# Shaping a minibinder against a Mesorhizobium methyltransferase

The starting design was a 78-residue minibinder with two helices joined by a loop. Its target was a methyltransferase FkbM domain-containing protein from Mesorhizobium, possibly just one domain of it.

Target sequence: MRLRHRKFRARLKPYRDGKAHGVAGNPDEYVHRRNGPMAQLATKLARKTQQAADVLRTEGLGRFIQLSAWSLSEPLRSLWLRRRVGTDARQASSKLKAEGKRGLFIDCGSNIGQGYKYFSRYYTPDRYDYVLVEPNKNCLTHLHALRSENATMEIVVKAASVKDGHAELFGPPPDRSGPTHQGCSIVFGHNESLYQSLRFTPDLVETFSLSQMIRAKRELYDVVVLKLDVEGAEYEILDDMIRSGSHRDLYAAYVEFHSLTLHKSERRKKRVAESQIIYAFLKAGTRFSEWI

Starting binder: MDAEYAAFRYYDLAQFFKIAAMIARHLEEFEAEDDDDAEEDAEELRSLLKSVLEDFPEQFREFLRAFRAFERRARRRR

The two are predicted to dock like this:
């Protein structure tokens, strides 16, 4: 039995009960009198920054946090991420151009290159060198196709880790992988609901210390940017970076956390770790964004 | 430029709002759970939220400094 139905239903409260059928009578309060919700929210965000400063001064931290959560609501996460990435990249690229220098973008968990295609629109190859890190050899055909279009791209067929060595790569067998070969991890139990019962033979892959790579690269590049999407290994890696101080060597980090795919017994602890990691990066002056 | 830098600093301040809101949301979820060890995890988040909130005045002052420098340059260019 995969899930206990009574438990699962009790924790997944129906969303639609109070509002969907006109009984509340207030859908008009969600649709404002002018533009669509997106345009109206953008206008409100610009004004809200000034108001938030006033609220913190006069009404205290509780109210300030409430308004912040409203201003940063989840329906706009993708738009907010694009704006954040664009602003980050323009600031760094302007500095690099003024100094006649190049930056470095490290794409950990490159898969078939979708991260490269996303970030290269902002961290453009005319200004940034690229290192694509992917241990899954089934992705290499796609990555080599990208390299033929950008000869300065380096492909590293190893898993990012805390240390050099070897590890078992856990994931679905090749005949059950999707076309993108997603879901492989060096973390046992990652995405348990799909993969634990399906594992047959883990592949052995080389690992390397990402912290040491960042430190070495920072001696060659004034701007080092990281994308980290490694299907559950990110927690150990990021903690190691914080302990070694190499998180300070990054200009920006874009990280996909995978706490929702872990065992229930680990999910709360991973959410604590996520919060601690994000704060440690912000304290260091290193830009940090969750990437989806 | 100065306007771009002020926008850059605004997004840094917004990130501090985001992490405080995220911690508060996780606390609400942890406090609703019936697990025996959820309280230990909630205590770690409460301690972290306190640290985040204690940093807020400095982050806000850094934003104001950047914004006021931009305002001064804009006035001198006229």
């Amino acid at each position: 039995m995969r899930l206990r139905h009574r438990k699962f239903r009790a924790r997944l409260k129906p969303y639609r009960d109070g509002k969907a059928h006109g009984v509340a009578g207030n859908p008009d309060e969600y649709v404002h009198r002018r533009n669509g919700p997106m345009a109206q929210l953008a206008t409100k965000l610009a004004r809200k920054t000034q108001q938030a400063a006033d609220v913190l001064r006069t009404e205290g931290l509780g109210r300030f946090i409430q308004l912040s959560a409203w201003s940063l609501s989840e329906p706009l996460r993708s738009l907010w991420l694009r704006r954040r990435v664009g602003t980050d990249a323009r600031q760094a690229s302007s500095k690099l151009k003024a100094e006649g220098k190049r930056g470095l973008f490290i794409d950990c968990g490159s898969n078939i290159g979708q991260g490269y295609k996303y970030f290269s629109r902002y961290y453009t190859p005319d200004r940034y060198d690229y290192v694509l890190v992917e241990p899954n050899k089934n992705c290499l055909t796609h990555l080599h196709a990208l390299r033929s279009e950008n000869a300065t791209m380096e492909i590293v067929v190893k898993a990012a880790s805390v240390k050099d060595g070897h590890a078992e790569l856990f994931g679905p067998p090749p005949d059950r992988s999707g076309p993108t070969h997603q879901g492989c991890s060096i973390v046992f139990g990652h995405n348990e609901s799909l993969y634990q019962s399906l594992r047959f033979t883990p592949d052995l892959v080389e690992t390397f210390s990402l912290s040491q790579m960042i430190r070495a690269k920072r001696e060659l590049y004034d701007v080092v940017v990281l994308k980290l999407d490694v299907e559950g290994a990110e927690y150990e890696i990021l903690d190691d970076m914080i302990r070694s101080g190499s998180h300070r060597d990054l200009y920006a980090a874009y990280v996909e956390f995978h706490s929702l795919t872990l065992h229930k017994s680990e999910r709360r602890k991973k959410r604590v770790a996520e919060s601690q990691i994000i704060y440690a990066f912000l304290k260091a002056g290193t830009r940090f964004s969750e990437w989806i | 430029m100065d306007a771009e830098y002020a926008a850059f600093r605004y997004y840094d301040l917004a990130q501090f709002f985001k992490i405080a809101a995220m911690i508060a949301r996780h606390l609400e979820e942890f406090e609703a759970e019936d697990d025996d060890d959820a309280e230990e995890d909630a205590e770690e988040l409460r301690s972290l939220l306190k640290s985040v909130l204690e940093d807020f005045p400095e982050q806000f002052r850094e934003f104001l400094r950047a914004f006021r420098a931009f305002e001064r340059r804009a006035r001198r260019r006229r």

All structures and binding changes described here are computational predictions, not experimental observations.

The binder's first helix ran from target W80, R84 and T87 onto the target helix bearing R268, V272, S275, Y279 and L282. Its second helix lay along that same target helix, while acidic binder residues around the loop met target R268. Each candidate was a mutated version of the best binder so far, called the reference.

## 1. D12Y and D37E

The candidate with D12Y and D37E was superior by the score and became the reference. In the first helix, position 12 traded salt bridges with target R84 and R287 for packing against target L282 and a hydrogen bond to its backbone. In the second, the longer E37 formed a salt bridge with target R268, which aspartate had only grazed. The binder also shifted, and neither mutation could be credited alone.

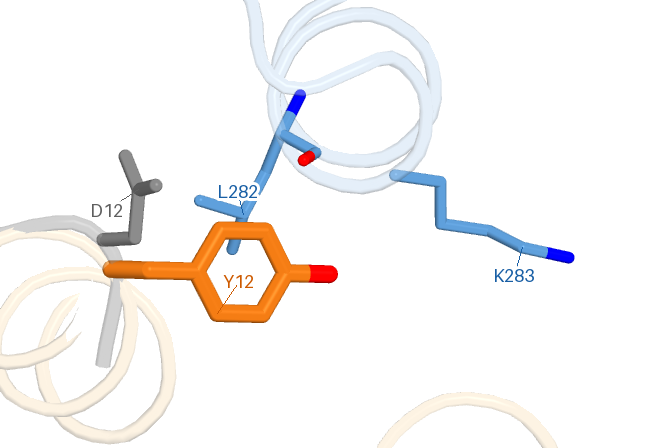
D12Y beside target L282 and K283, with the old side chain gray, the new one orange and target residues blue. Each close-up shows one of several predicted models, with close polar atoms joined by dashes; the text goes by what most predictions agree on, which may be fewer bonds.

## 2. E4Y, F30Q and E71S

Together, E4Y, F30Q and E71S were far inferior by the score and were dropped. No reliable binding arrangement emerged. Binder E4 and E71 had made little or no contact, whereas F30 had rested against target R268, R271 and V272, making loss of its ring the likeliest cause.

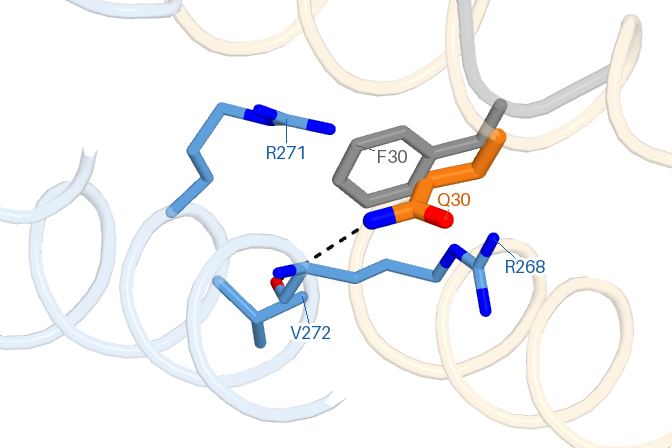
F30Q with target R268, R271 and V272.

## 3. Y10F, F16Y, I19L and M22R

By the score, the combination of Y10F, F16Y, I19L and M22R was superior, and all four were kept. Binder L19 retained contact with target S275 and I278 and added Y279 and L282. Binder R22 still lay against target I278, as methionine had, but also formed salt bridges with target E274 and E290. Arginine's long stem and charged tip plausibly suited this mixed surface. Position 16 stayed on target L282, and position 10 still lacked a consistent partner.

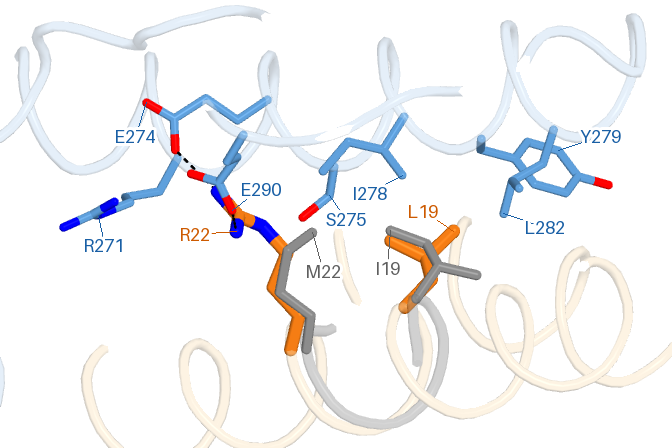
I19L and M22R among target E274, S275, I278, Y279, L282 and E290.

## 4. R22N, I23Y, E37W and S51V

The set R22N, I23Y, E37W and S51V proved far inferior by the score and was discarded. The binder could not be placed with confidence. It had lost the charges that paired with target E274, E290 and R268, and a bulky tyrosine may have crowded target S275.

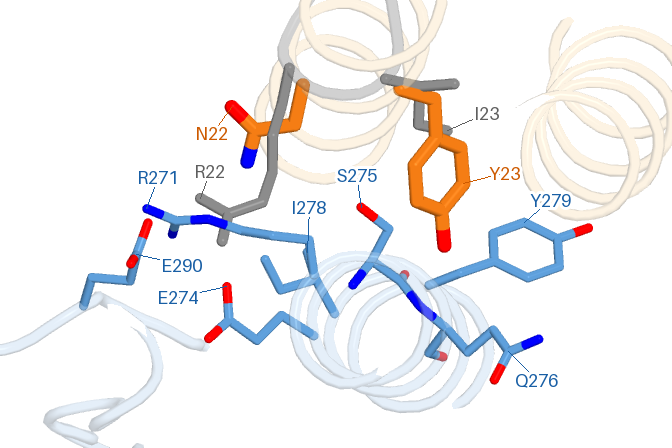
R22N and I23Y overlaid on the earlier pose, near target E274, S275, I278 and E290.

## 5. F8S, K18E, H26D and D41N

F8S, K18E, H26D and D41N gave a new reference, superior by the score. Binder S8 replaced packing against target R287 with hydrogen bonds to it and to target Q91. Position 18, previously without a regular partner, gained a hydrogen bond to target W80 and a salt bridge with target R84. Binder D26 added a salt bridge to its contact with target R271, while binder N41 exchanged bridges with target R268 and K269 for hydrogen bonding and packing at R268. Placing acids opposite arginines probably helped, although the pose also moved.

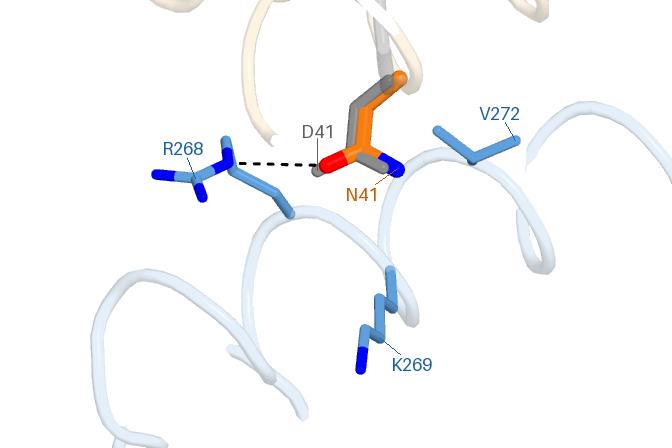
D41N with target R268, K269 and V272.

## 6. Y11L and D35E

Y11L with D35E was comparable by the score, so the reference stayed. Leucine kept tyrosine's contact with target T87 but lost target W80, and the loop acid paired with target R268 at either length. The ring at position 11 appeared dispensable.

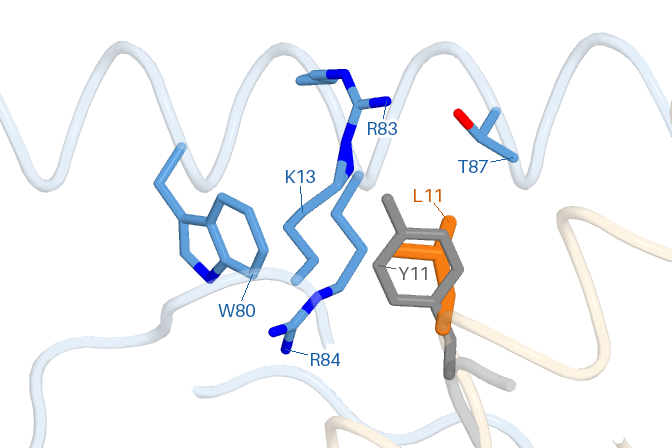
Y11L near target W80, R83, R84 and T87.

## 7. Y11F, Q15I, R22K and E37D

A candidate carrying Y11F, Q15I, R22K and E37D was about level by the score and was not adopted. Binder F11 added packing against target R83 and R84, and binder K22 preserved the bridges to target E274 and E290. However, position 15 lost its hydrogen bond to the target F288 backbone, and the shorter acid at 37 lost its links to target S265, R268 and K269. Gains and losses may have cancelled.

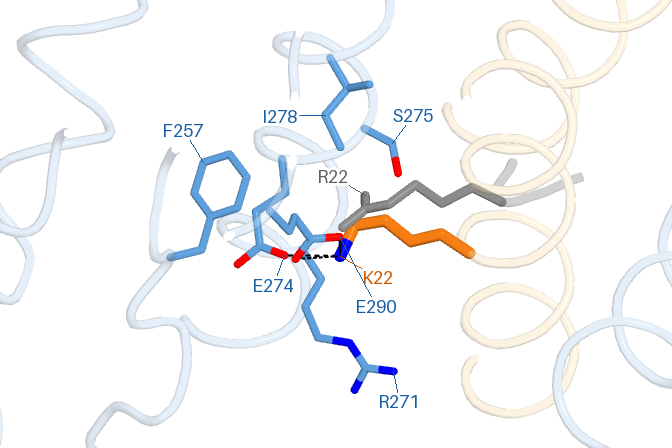
R22K beside target E274, I278 and E290.

## 8. E4D, Y12D, Q15E and E37D

E4D, Y12D, Q15E and E37D left the score essentially unchanged, and the reference stood. Binder D4 kept the salt bridge with target R90. Position 12 left target L282 and G285, position 15 lost its bond to target F288, and both paired with target R84 instead. Binder E18 lost its own bridge to that arginine, and binder D37 scarcely reached target R268, suggesting that charge pairs were largely redistributed.

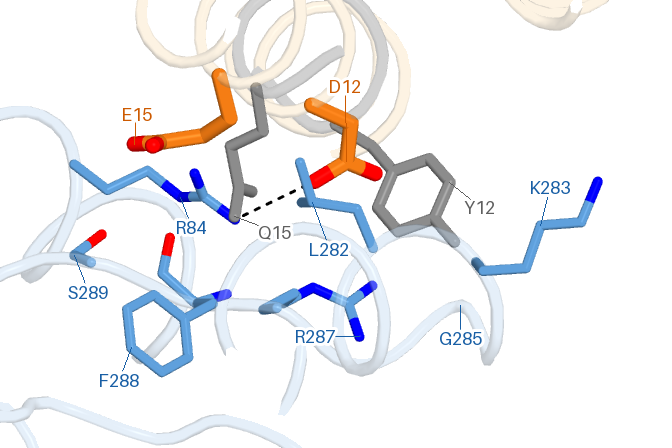
Q15E and Y12D near target R84, L282, G285 and F288.

## 9. F30Y, D35E and E44R

The candidate combining F30Y, D35E and E44R was inferior by the score and was set aside. Binder Y30 stayed against target R268 and added a hydrogen bond to its backbone, while positions 35 and 44 kept their respective contacts with target R268 and V272. These contacts did not explain the decline. The pose shifted, however, separating binder E37 and A38 from target R268 and binder I23 from target S275.

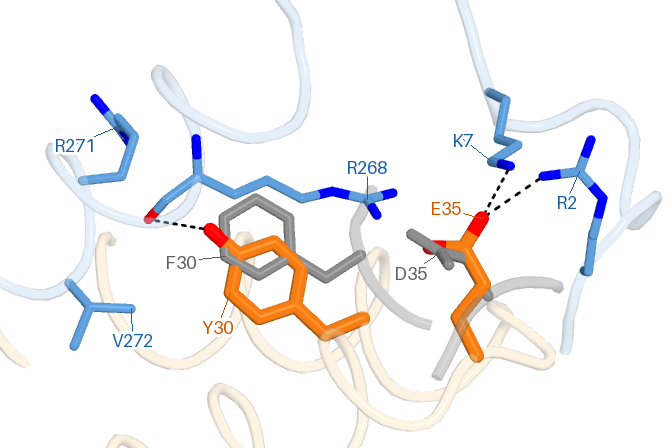
F30Y and D35E with target R268, R271 and V272.

## 10. Y12R, E29Q and E37D

By the score, Y12R, E29Q and E37D roughly matched the reference, which remained. Binder R12 kept the hydrogen bond to the target L282 backbone without tyrosine's packing, and position 29 stayed peripheral. Binder D37 held target S265 but lost the salt bridges, with no evident net cost.

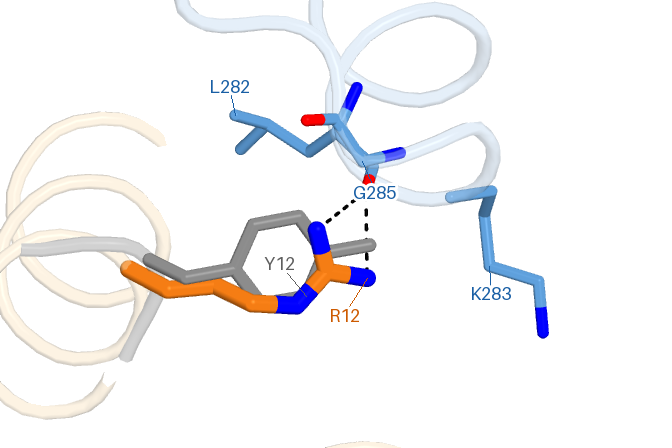
Y12R beside target L282, K283 and G285.

## 11. D26E and E37Q

D26E plus E37Q was inferior by the score, and neither was kept. Binder E26 still paired with target R271 and gained a hydrogen bond to target S275, but approached the negative charge of target E274. Neutral Q37 in the binder lost the links to target S265, R268 and K269. Since similar losses at 37 had been tolerated, repulsion at 26 was a plausible contributor.

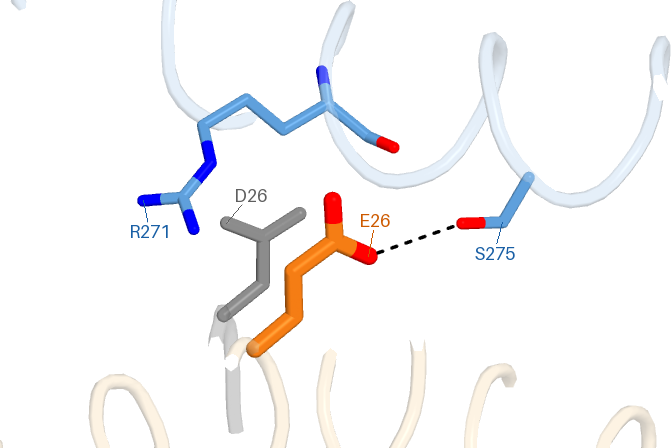
D26E with target R271 and S275.

## 12. Q15A, F30Y and F56I

Q15A, F30Y and F56I were together superior by the score and were carried forward. Binder A15 kept contact with target L282 but gave up target R84 and the F288 backbone. Position 30 remained against target R268, and position 56 had no stable contact before or after. The smaller alanine may have let the helix resettle, as binder Y5 gained contact with target Q91 and binder Y11 with target R83, but no mutation was tested alone.

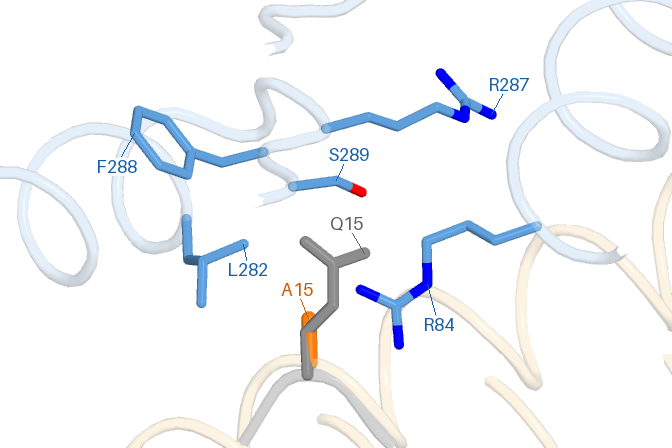
Q15A near target R84, L282 and F288.

## 13. L19V, I23Y, L45M and V52I

With L19V, I23Y, L45M and V52I, the candidate was far inferior by the score and was rejected. The shorter V19 in the binder lost target S275 and Y279, keeping only I278, and binder Y23 now touched both lost partners. Positions 45 and 52 remained on target V272 and Y279, respectively, the latter adding a backbone hydrogen bond. Moving bulk from 19 to 23 may have spoiled the central fit.

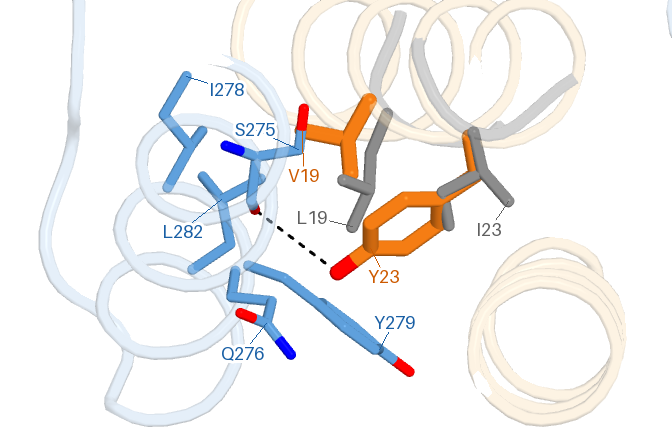
L19V and I23Y among target S275, I278 and Y279.

## 14. S8N, L19F, Y30L and L48Q

S8N, L19F, Y30L and L48Q yielded a candidate far inferior by the score, leaving the reference in place. Binder N8 gained contact with target T87, binder F19 reached target L282, and binder L30 still met target R268. However, binder Q48 lost target Y279, and binder Y12 lost its bond to the target L282 backbone. Crowding at 19, polarity at 48 or loss of the ring at 30 could have outweighed the added contacts.

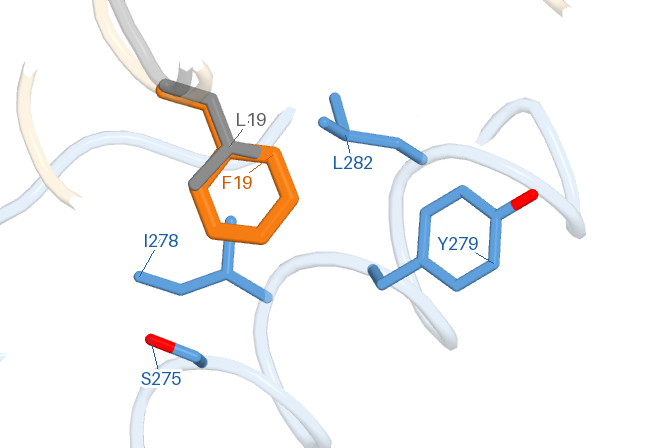
L19F with target S275, I278, Y279 and L282.

## 15. D35E and S51K

D35E and S51K were on a par with the reference by the score and were not retained. The loop acid still paired with target R268, and lysine, like serine, rested against target Y279 without finding a charged partner.

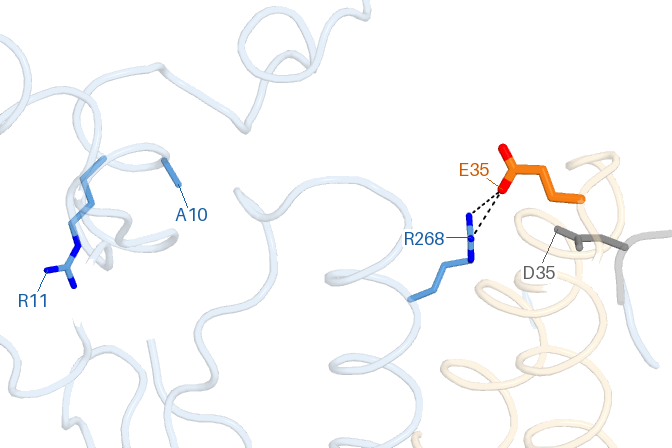
D35E near target A10, R11 and R268.

## What the predictions favored

Candidate 12 was the best overall, combining the mutations of candidates 1, 3, 5 and 12. It was far superior to the start by the score, with a confidently predicted interface.

Final binder: MDAEYAASRFYYLAAYFELAARIARDLEEYEAEDDDEAEENAEELRSLLKSVLEDIPEQFREFLRAFRAFERRARRRR

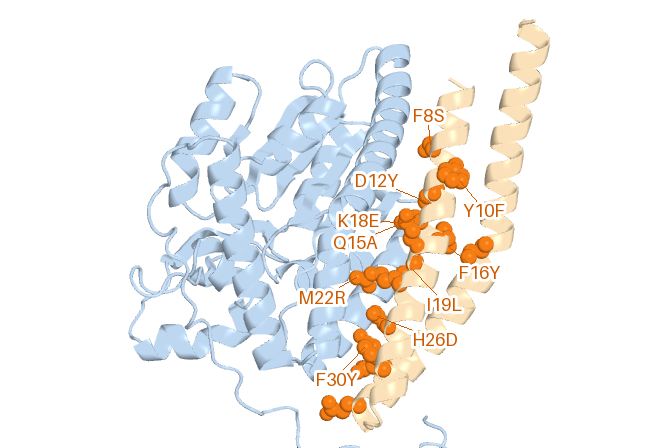
The final complex, with the target pale blue, the binder pale orange and side chains changed from the start as orange spheres.

Because mutations came in groups, preferences at single positions remained inferences. The predictions favored a center of medium-sized hydrophobic side chains, with binder L19, I23, L45, L48 and V52 covering target V272, S275, I278 and Y279. Around it they favored complementary charges: a long positive side chain at 22 for target E274 and E290, and acids at 18 for target R84, at 26 for target R271 and around the loop for target R268. Small residues at 8 and 15 and an aromatic ring at 30 accompanied the best result, while positions 11, 12 and 35 tolerated alternatives.

The predictions disfavored combinations that resized binder L19, put tyrosine at 23, made 48 polar, removed the ring at 30, neutralized 22 or 37, reversed the charge at 44, or extended the acid at 26 toward target E274.